# A nanobody against a RelE/StbE toxin, substitution by substitution

The surface this nanobody covers is mostly helical, a mix of hydrophobic and charged side chains bordered by strands and loops. It belongs to a bacterial RelE/StbE replicon stabilization toxin.

Target sequence: MSKDNTHKITWTNKAQKDLRKIPINNVKQILIKIDELEHPRNKWSKKIEKLAKHQYDYRMRVGNYRVMFDLNKTAKIVHIEKIGKRDGNTY

Starting nanobody: QVQLVESGGGLVQAEGSLRLSCLVSGDTFSNARMGWYRQAPGKQREFVARIEILNVKFYADSVRGRFTISKDNSKKTLYLQMGSLQPEDTAVYYCRLQGYGEYWGQGTQVTVSS

Predicted structure:
């Protein structure tokens, strides 16, 4: 069934710990944008960039945050590896 | 293979309460993205509530403050506690799970009389 051919979203322990450090309003925005990753790659927006020479396959921008993830296309799994801020801070 | 079975619907008077349950069988439940949708006769199916990782919850504006979504990982059950029910809440309520595809339950009828 083609409509049901979506990606499963999974999370590493690291990514879950990252989410716990992020203010709830930003977590909600990140989770809303992760809906996009459930769709086939050809429907992903410009906010999602394939990375070359990097340990992660992709980066998705959500405000000041970056969601790093890998795609296993055969298994249809998006594996969220890490969530960090786009800009560093002094603390 | 994933199956969703809703229960808890019925007839209730306005201002009453109901608790819907959605039993999930099959694959993993714990970090699944799950929610409730409803469809009144002649209308499109609409979002009601969703629960995400870390128990982050989203609600439609029309139900915020009156409905509470929750889940019990040990029972693999998603809940919708509906309070202060009004006739406009009358609909078939559907459980939804997103994973290796999109899974829906058969629906449970909620009817709120005035």
């Amino acid at each position: 069934m083609s409509k049901d051919n979506t990606h499963k979203i999974t999370w590493t322990n690291k990514a879950q710990k990252d989410l716990r450090k992020i203010p709830i309003n930003n977590v909600k925005q990140i989770l809303i944008k992760i809906d996009e990753l459930e769709h086939p790659r050809n429907k992903w927006s410009k906010k999602i960039e394939k990375l070359a020479k990097h340990q992660y396959d992709y980066r998705m921008r959500v405000g000041n945050y970056r969601v790093m993830f890998d795609l296993n296309k055969t298994a249809k799994i998006v594996h969220i590896e890490k969530i960090g801020k786009r800009d560093g801070n002094t603390y | 293979q994933v199956q969703l079975v809703e229960s808890g619907g019925g007839l209730v008077q306005a201002e009453g309460s109901l608790r819907l349950s959605c039993l999930v069988s099959g694959d993993t439940f714990s970090n699944a993205r799950m929610g409730w949708y409803r469809q009144a006769p002649g209308k499109q199916r609409e979002f009601v509530a969703r629960i995400e990782i870390l128990n982050v919850k989203f609600y439609a504006d029309s139900v915020r403050g009156r409905f509470t979504i929750s889940k019990d990982n040990s029972k693999k059950t998603l809940y919708l506690q509906m309070g202060s029910l009004q006739p406009e809440d009358t609909a078939v309520y559907y459980c939804r799970l997103q994973g290796y595809g999109e899974y829906w339950g058969q629906g449970t009828q909620v009817t709120v009389s005035s």

Numbering runs sequentially along each chain, with no antibody scheme. At the start, the binder's CDR2 lies over the target's L19, I24, L31 and I32, CDR1 reaches D35 and E38, and CDR3 extends to K8 and I77.

Every structure and effect here is computed, and none is measured. Each candidate is compared with the baseline, the best design so far, and all substitutions are in the binder.

1. With V56→R/G101→Y, is binding tightened or loosened? Prediction: greatly loosened, by the look of it. In the baseline, CDR2's V56 rests against the target's I24, K28 and L31, while CDR3's G101 only grazes D4 and T6. The candidate has no reliable modelled position. Arginine may sit badly among hydrophobic side chains and beside a lysine, or tyrosine may not fit where glycine does.

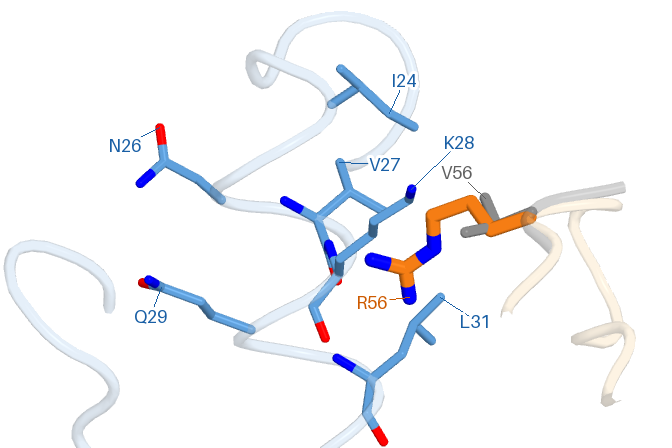
V56→R laid onto the baseline's pose near target I24, K28 and L31, with the old side chain gray, the new one orange and target residues blue. Throughout, dashed lines are the polar contacts of just the one model drawn; the discussion ignores those that don't recur across predictions.

2. Is E52→Y bad news for binding? Prediction: no, it's good news. CDR2's E52 touches the target's L31 but holds a negative charge close to D35. Tyrosine packs against both and hydrogen-bonds to D35, plausibly turning repulsion into attraction. Contacts shift nearby: the binder's R50 loses its salt bridge to D35, R33 loses its hydrogen bond to the L31 backbone, and I53 trades Q16 for L19. Y52 joins the baseline.

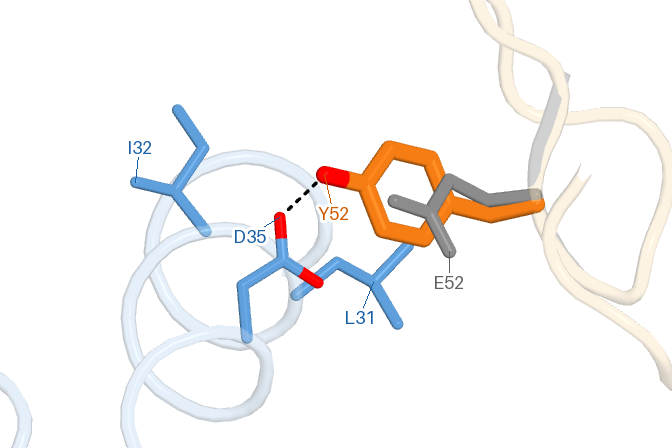
E52→Y beside target L31, I32 and D35.

3. Should I prioritize Y100→E when choosing binders to make? Prediction: no, binding falls. CDR3's Y100 leans on the target's K8, whereas glutamate hardly reaches it. Opposite charges look promising on paper, but no salt bridge appears, and the lost packing probably explains the drop.

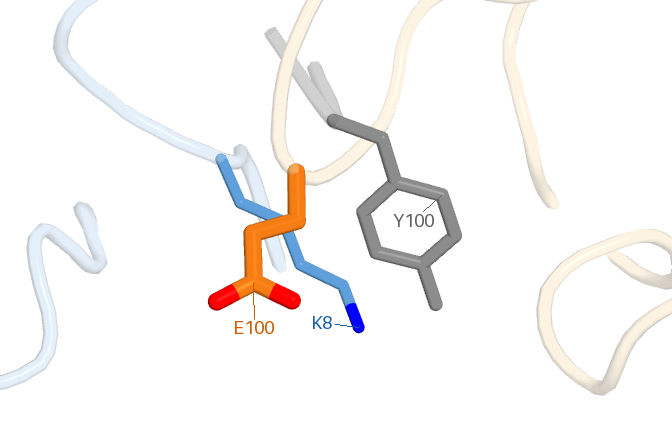
Y100→E beside target K8.

4. My budget only covers improvements, so does F58→S qualify? Prediction: it doesn't; binding drops sharply. F58, in CDR2, lies against the target's K28 and I32. With serine, the binder can no longer be placed with confidence. The ring likely provides hydrophobic coverage that a small polar side chain cannot.

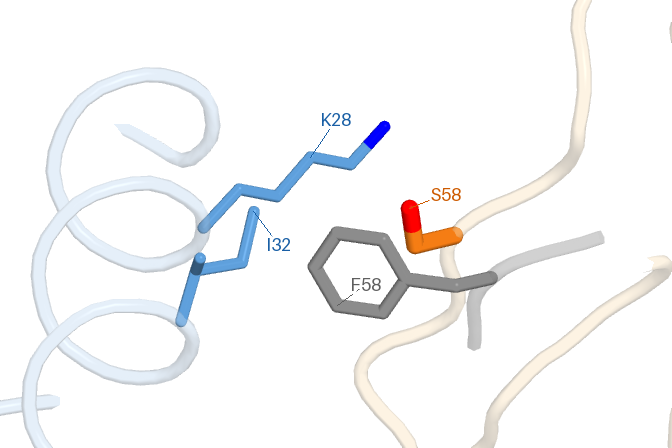
F58→S beside target K28 and I32.

5. How does N31→R/F58→Y compare with the baseline? Prediction: it probably underperforms by a wide margin. CDR1's N31 only brushes the target's Q16, and no dependable complex emerges. Tyrosine keeps the ring at 58, so either its hydroxyl is unwelcome near K28 and I32, or the arginine is disruptive, or both.

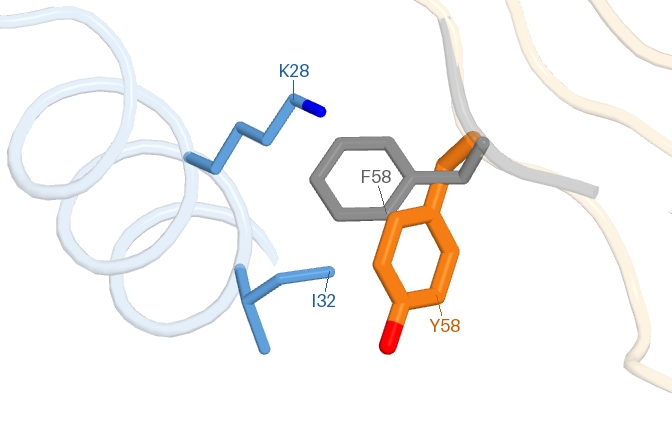
F58→Y beside target K28 and I32.

6. Does R33→H/Y100→R damage the interface? Prediction: yes, binding likely suffers badly. CDR1's R33 forms salt bridges with the target's D35 and E38, and Y100 rests on K8. The candidate's placement is uncertain. Histidine is shorter and mostly neutral, while arginine at 100 would bring positive charge toward a lysine, so either could contribute.

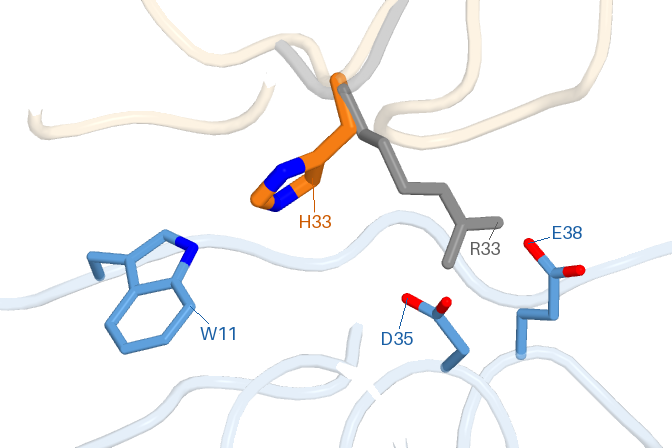
R33→H laid onto the baseline's pose near target W11, D35 and E38.

7. Does L54→R/Y100→G tighten or loosen binding? Prediction: it appears to loosen it severely. CDR2's L54 nestles against the target's L19 and R20, and arginine would put a like charge next to R20. Glycine also removes the side chain that meets K8. With both substitutions present and no trustworthy structure, their effects cannot be separated.

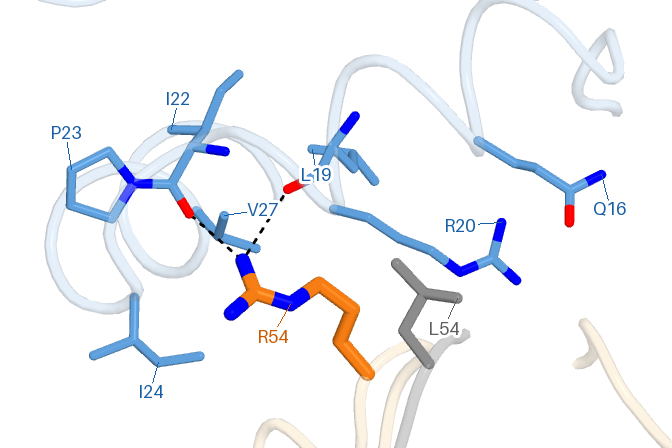
L54→R near target Q16, L19, R20 and I24.

8. Would R33→N/G99→Y be bad news for this binder? Prediction: yes, binding weakens. N33 hydrogen-bonds to the target's D35 and E38 in place of arginine's salt bridges. In CDR3, Y99 packs on K8, which glycine scarcely touched. The binder's R50 regains D35 and I53 regains Q16, but V56 loses I24. Giving up the charge at 33 is a plausible cost, though it is not tested alone.

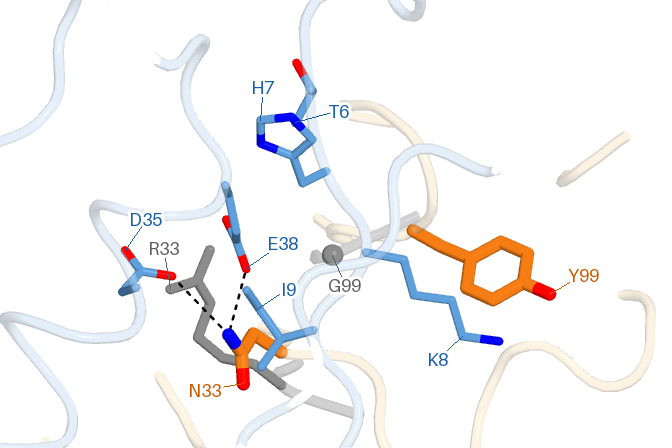
R33→N/G99→Y near target K8, D35 and E38.

9. Does R33→K/Y100→E deserve priority? Prediction: yes, binding rises. K33 preserves the salt bridges to the target's D35 and E38, while E100 again makes little contact with K8. Candidate 3 shows Y100→E alone losing ground on this same baseline, so the gain points to lysine. The contacts don't reveal why it beats arginine. Both K33 and E100 are carried forward.

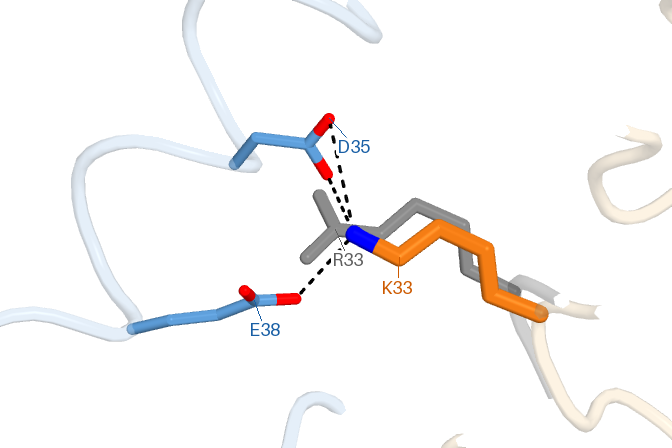
R33→K beside target D35 and E38.

10. If I can only pay for gains, does Y52→V/K57→Q make the cut? Prediction: it doesn't; binding goes down. Valine loses tyrosine's packing and hydrogen bond with the target's D35 and only skims L31. In CDR2, Q57 makes a backbone hydrogen bond with K28, which K57 hardly touched, and the binder's I53 and F58 pick up L31. These additions apparently fail to make up for the lost tyrosine.

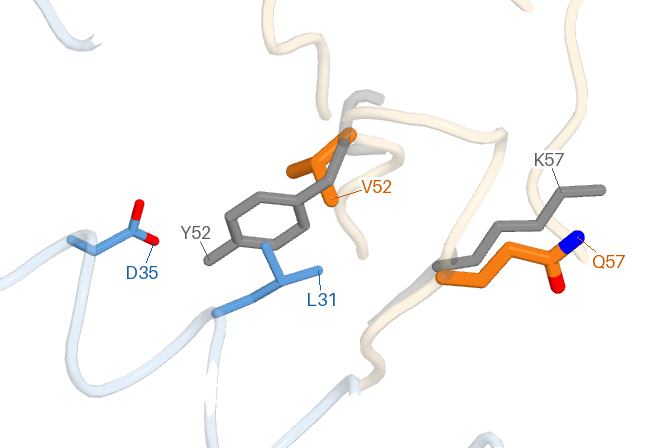
Y52→V/K57→Q, with target L31 and D35.

11. How does L54→V/F58→L measure up to the baseline? Prediction: it probably falls short. V54 keeps the target's L19 but loses R20, and L58 still meets K28 and I32. The binder's R50 gains a salt bridge to D35, and E100 a backbone hydrogen bond with K8. Both replacements are hydrophobic but smaller, so they may simply cover less surface.

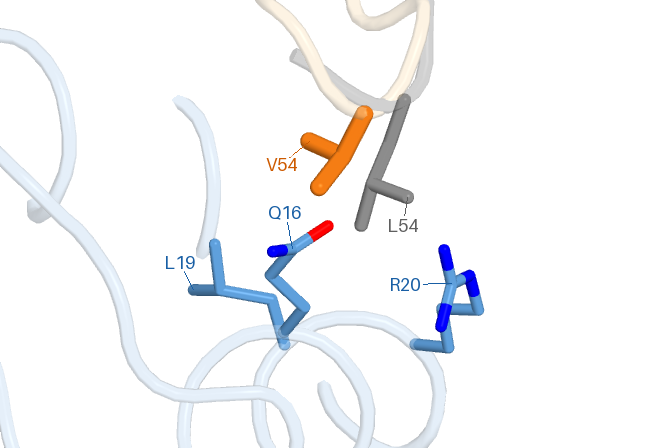
L54→V beside target Q16, L19 and R20.

12. Does I53→V/G99→R harm the interface? Prediction: yes, binding likely suffers heavily. CDR2's I53 sits against the target's W11 and L19, while G99 just grazes K8. No convincing bound arrangement is found. Valine could leave a gap, and arginine could repel K8 or restrict a loop that needs glycine's flexibility.

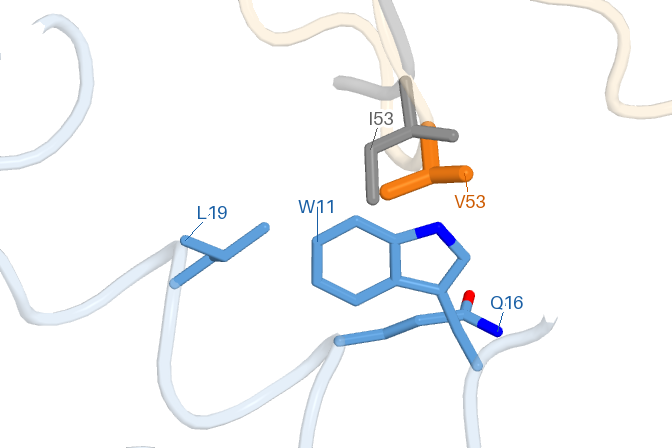
I53→V beside target W11, Q16 and L19.

13. With Y52→F/G99→T, is binding tighter or looser? Prediction: much looser, it seems. Phenylalanine lacks the hydroxyl that can hydrogen-bond to the target's D35, and threonine adds a branched side chain near K8. The binder's position becomes unreliable. The missing hydroxyl is a tempting explanation, but every candidate replacing G99 has also lost ground.

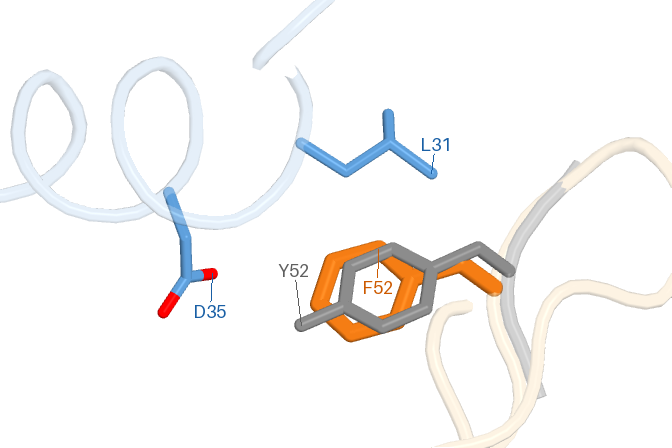
Y52→F beside target L31 and D35.

14. Is F58→Q bad news for binding? Prediction: yes, very bad news. Glutamine still touches the target's I32 but lets go of K28. Together with the serine result, this suggests that the site needs a broad nonpolar face against both I32 and the hydrocarbon stem of the lysine.

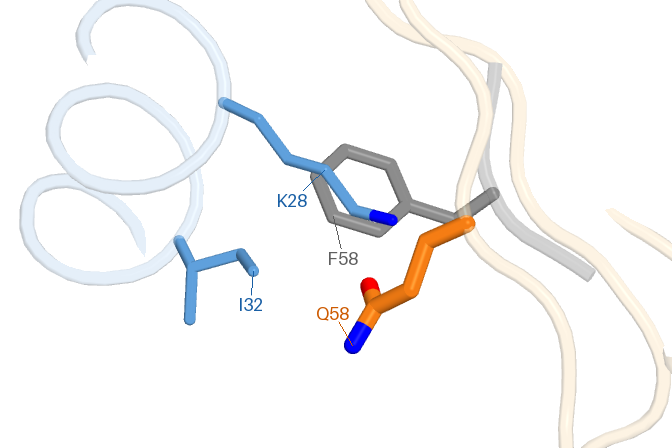
F58→Q beside target K28 and I32.

15. Should R96→K go to the front of the queue? Prediction: yes, binding rises. Neither side chain at this position, at the base of CDR3, makes steady contact with the target. The binder's Q98 does gain packing against E38, so the effect may be indirect, perhaps through the loop's shape. K96 enters the baseline.

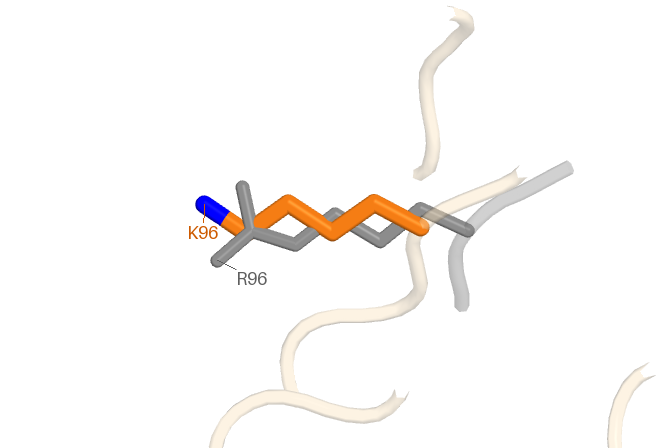
R96→K, with no target residue close enough to draw.

16. On a budget for improvements only, does Y52→M qualify? Prediction: it doesn't; binding falls steeply. Methionine keeps the target's L31 but loses both the packing and the hydrogen bond with D35. The binder's K33 also stops packing on D35, while I53 gains L31. This lone substitution suggests that hydrophobic contact at 52 is not enough without engaging the aspartate.

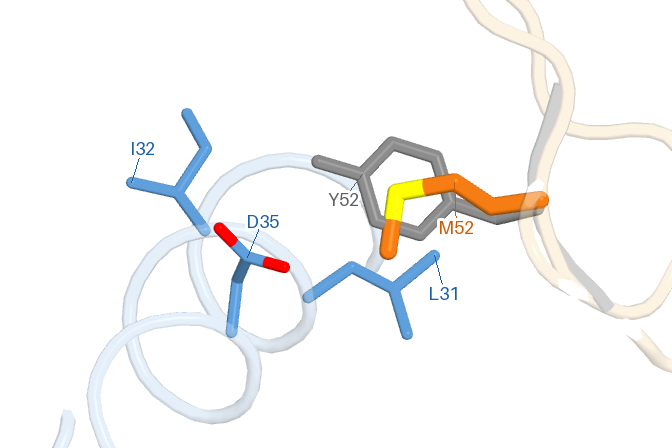
Y52→M beside target L31, I32 and D35.

17. How does T28→W/E100→W fare against the baseline? Prediction: it probably outperforms it. E100 only skims the target's D4, T6 and K8, whereas W100 packs against K8, K76 and I77 and hydrogen-bonds to the backbone of A75 and K76. In CDR1, W28 gives up threonine's contact with K8 and makes no lasting one of its own, while the binder's F29 takes up K8. The contacts point toward W100, although neither substitution is tested alone. Both are kept.

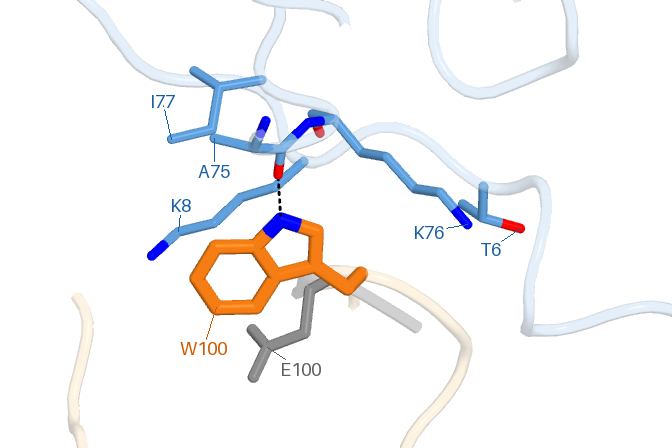
E100→W beside target T6, K8, A75, K76 and I77.

Candidate 17 is the best design overall, differing from the start by T28→W/R33→K/E52→Y/R96→K/Y100→W. It is predicted to bind far better than the starting nanobody, and its interface is modelled with confidence.

Final nanobody: QVQLVESGGGLVQAEGSLRLSCLVSGDWFSNAKMGWYRQAPGKQREFVARIYILNVKFYADSVRGRFTISKDNSKKTLYLQMGSLQPEDTAVYYCKLQGWGEYWGQGTQVTVSS

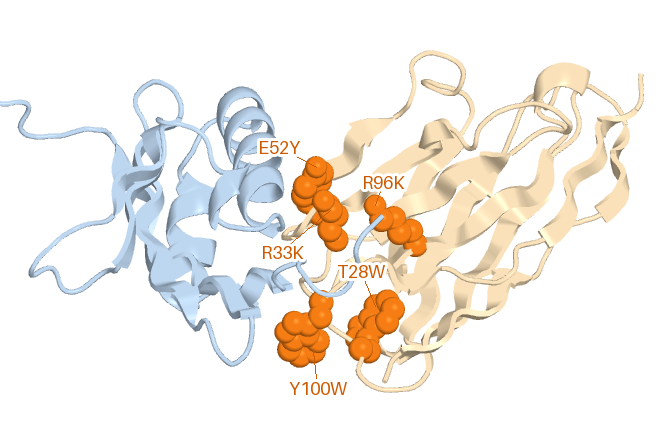
The whole final complex, with the target pale blue, the binder pale orange and side chains that differ from the start as orange spheres.

So what does this target want from a binder? At its acidic D35 and E38, the predictions favor a positive side chain at binder position 33, with lysine ahead of arginine. They also favor tyrosine at 52, which covers L31 while hydrogen-bonding to D35.

Across the neighboring hydrophobic surface, they favor keeping CDR2's nonpolar side chains: I53 on the target's W11, L54 on L19 and R20, V56 on I24, K28 and L31, and F58 on K28 and I32. The evidence is clearest for F58, since the others change only in pairs. At the target's K8, K76 and I77, a large aromatic at 100 looks best, particularly tryptophan. Lysine at 96 seems to help indirectly.

The predictions argue against polar replacements at 58, acidic or purely hydrophobic residues at 52, and relying on glutamate at 100 to pair with K8. More tentatively, they discourage removing the charge at 33, replacing G99, shrinking CDR2's hydrophobic side chains, and placing arginine beside the target's K8, R20 or K28.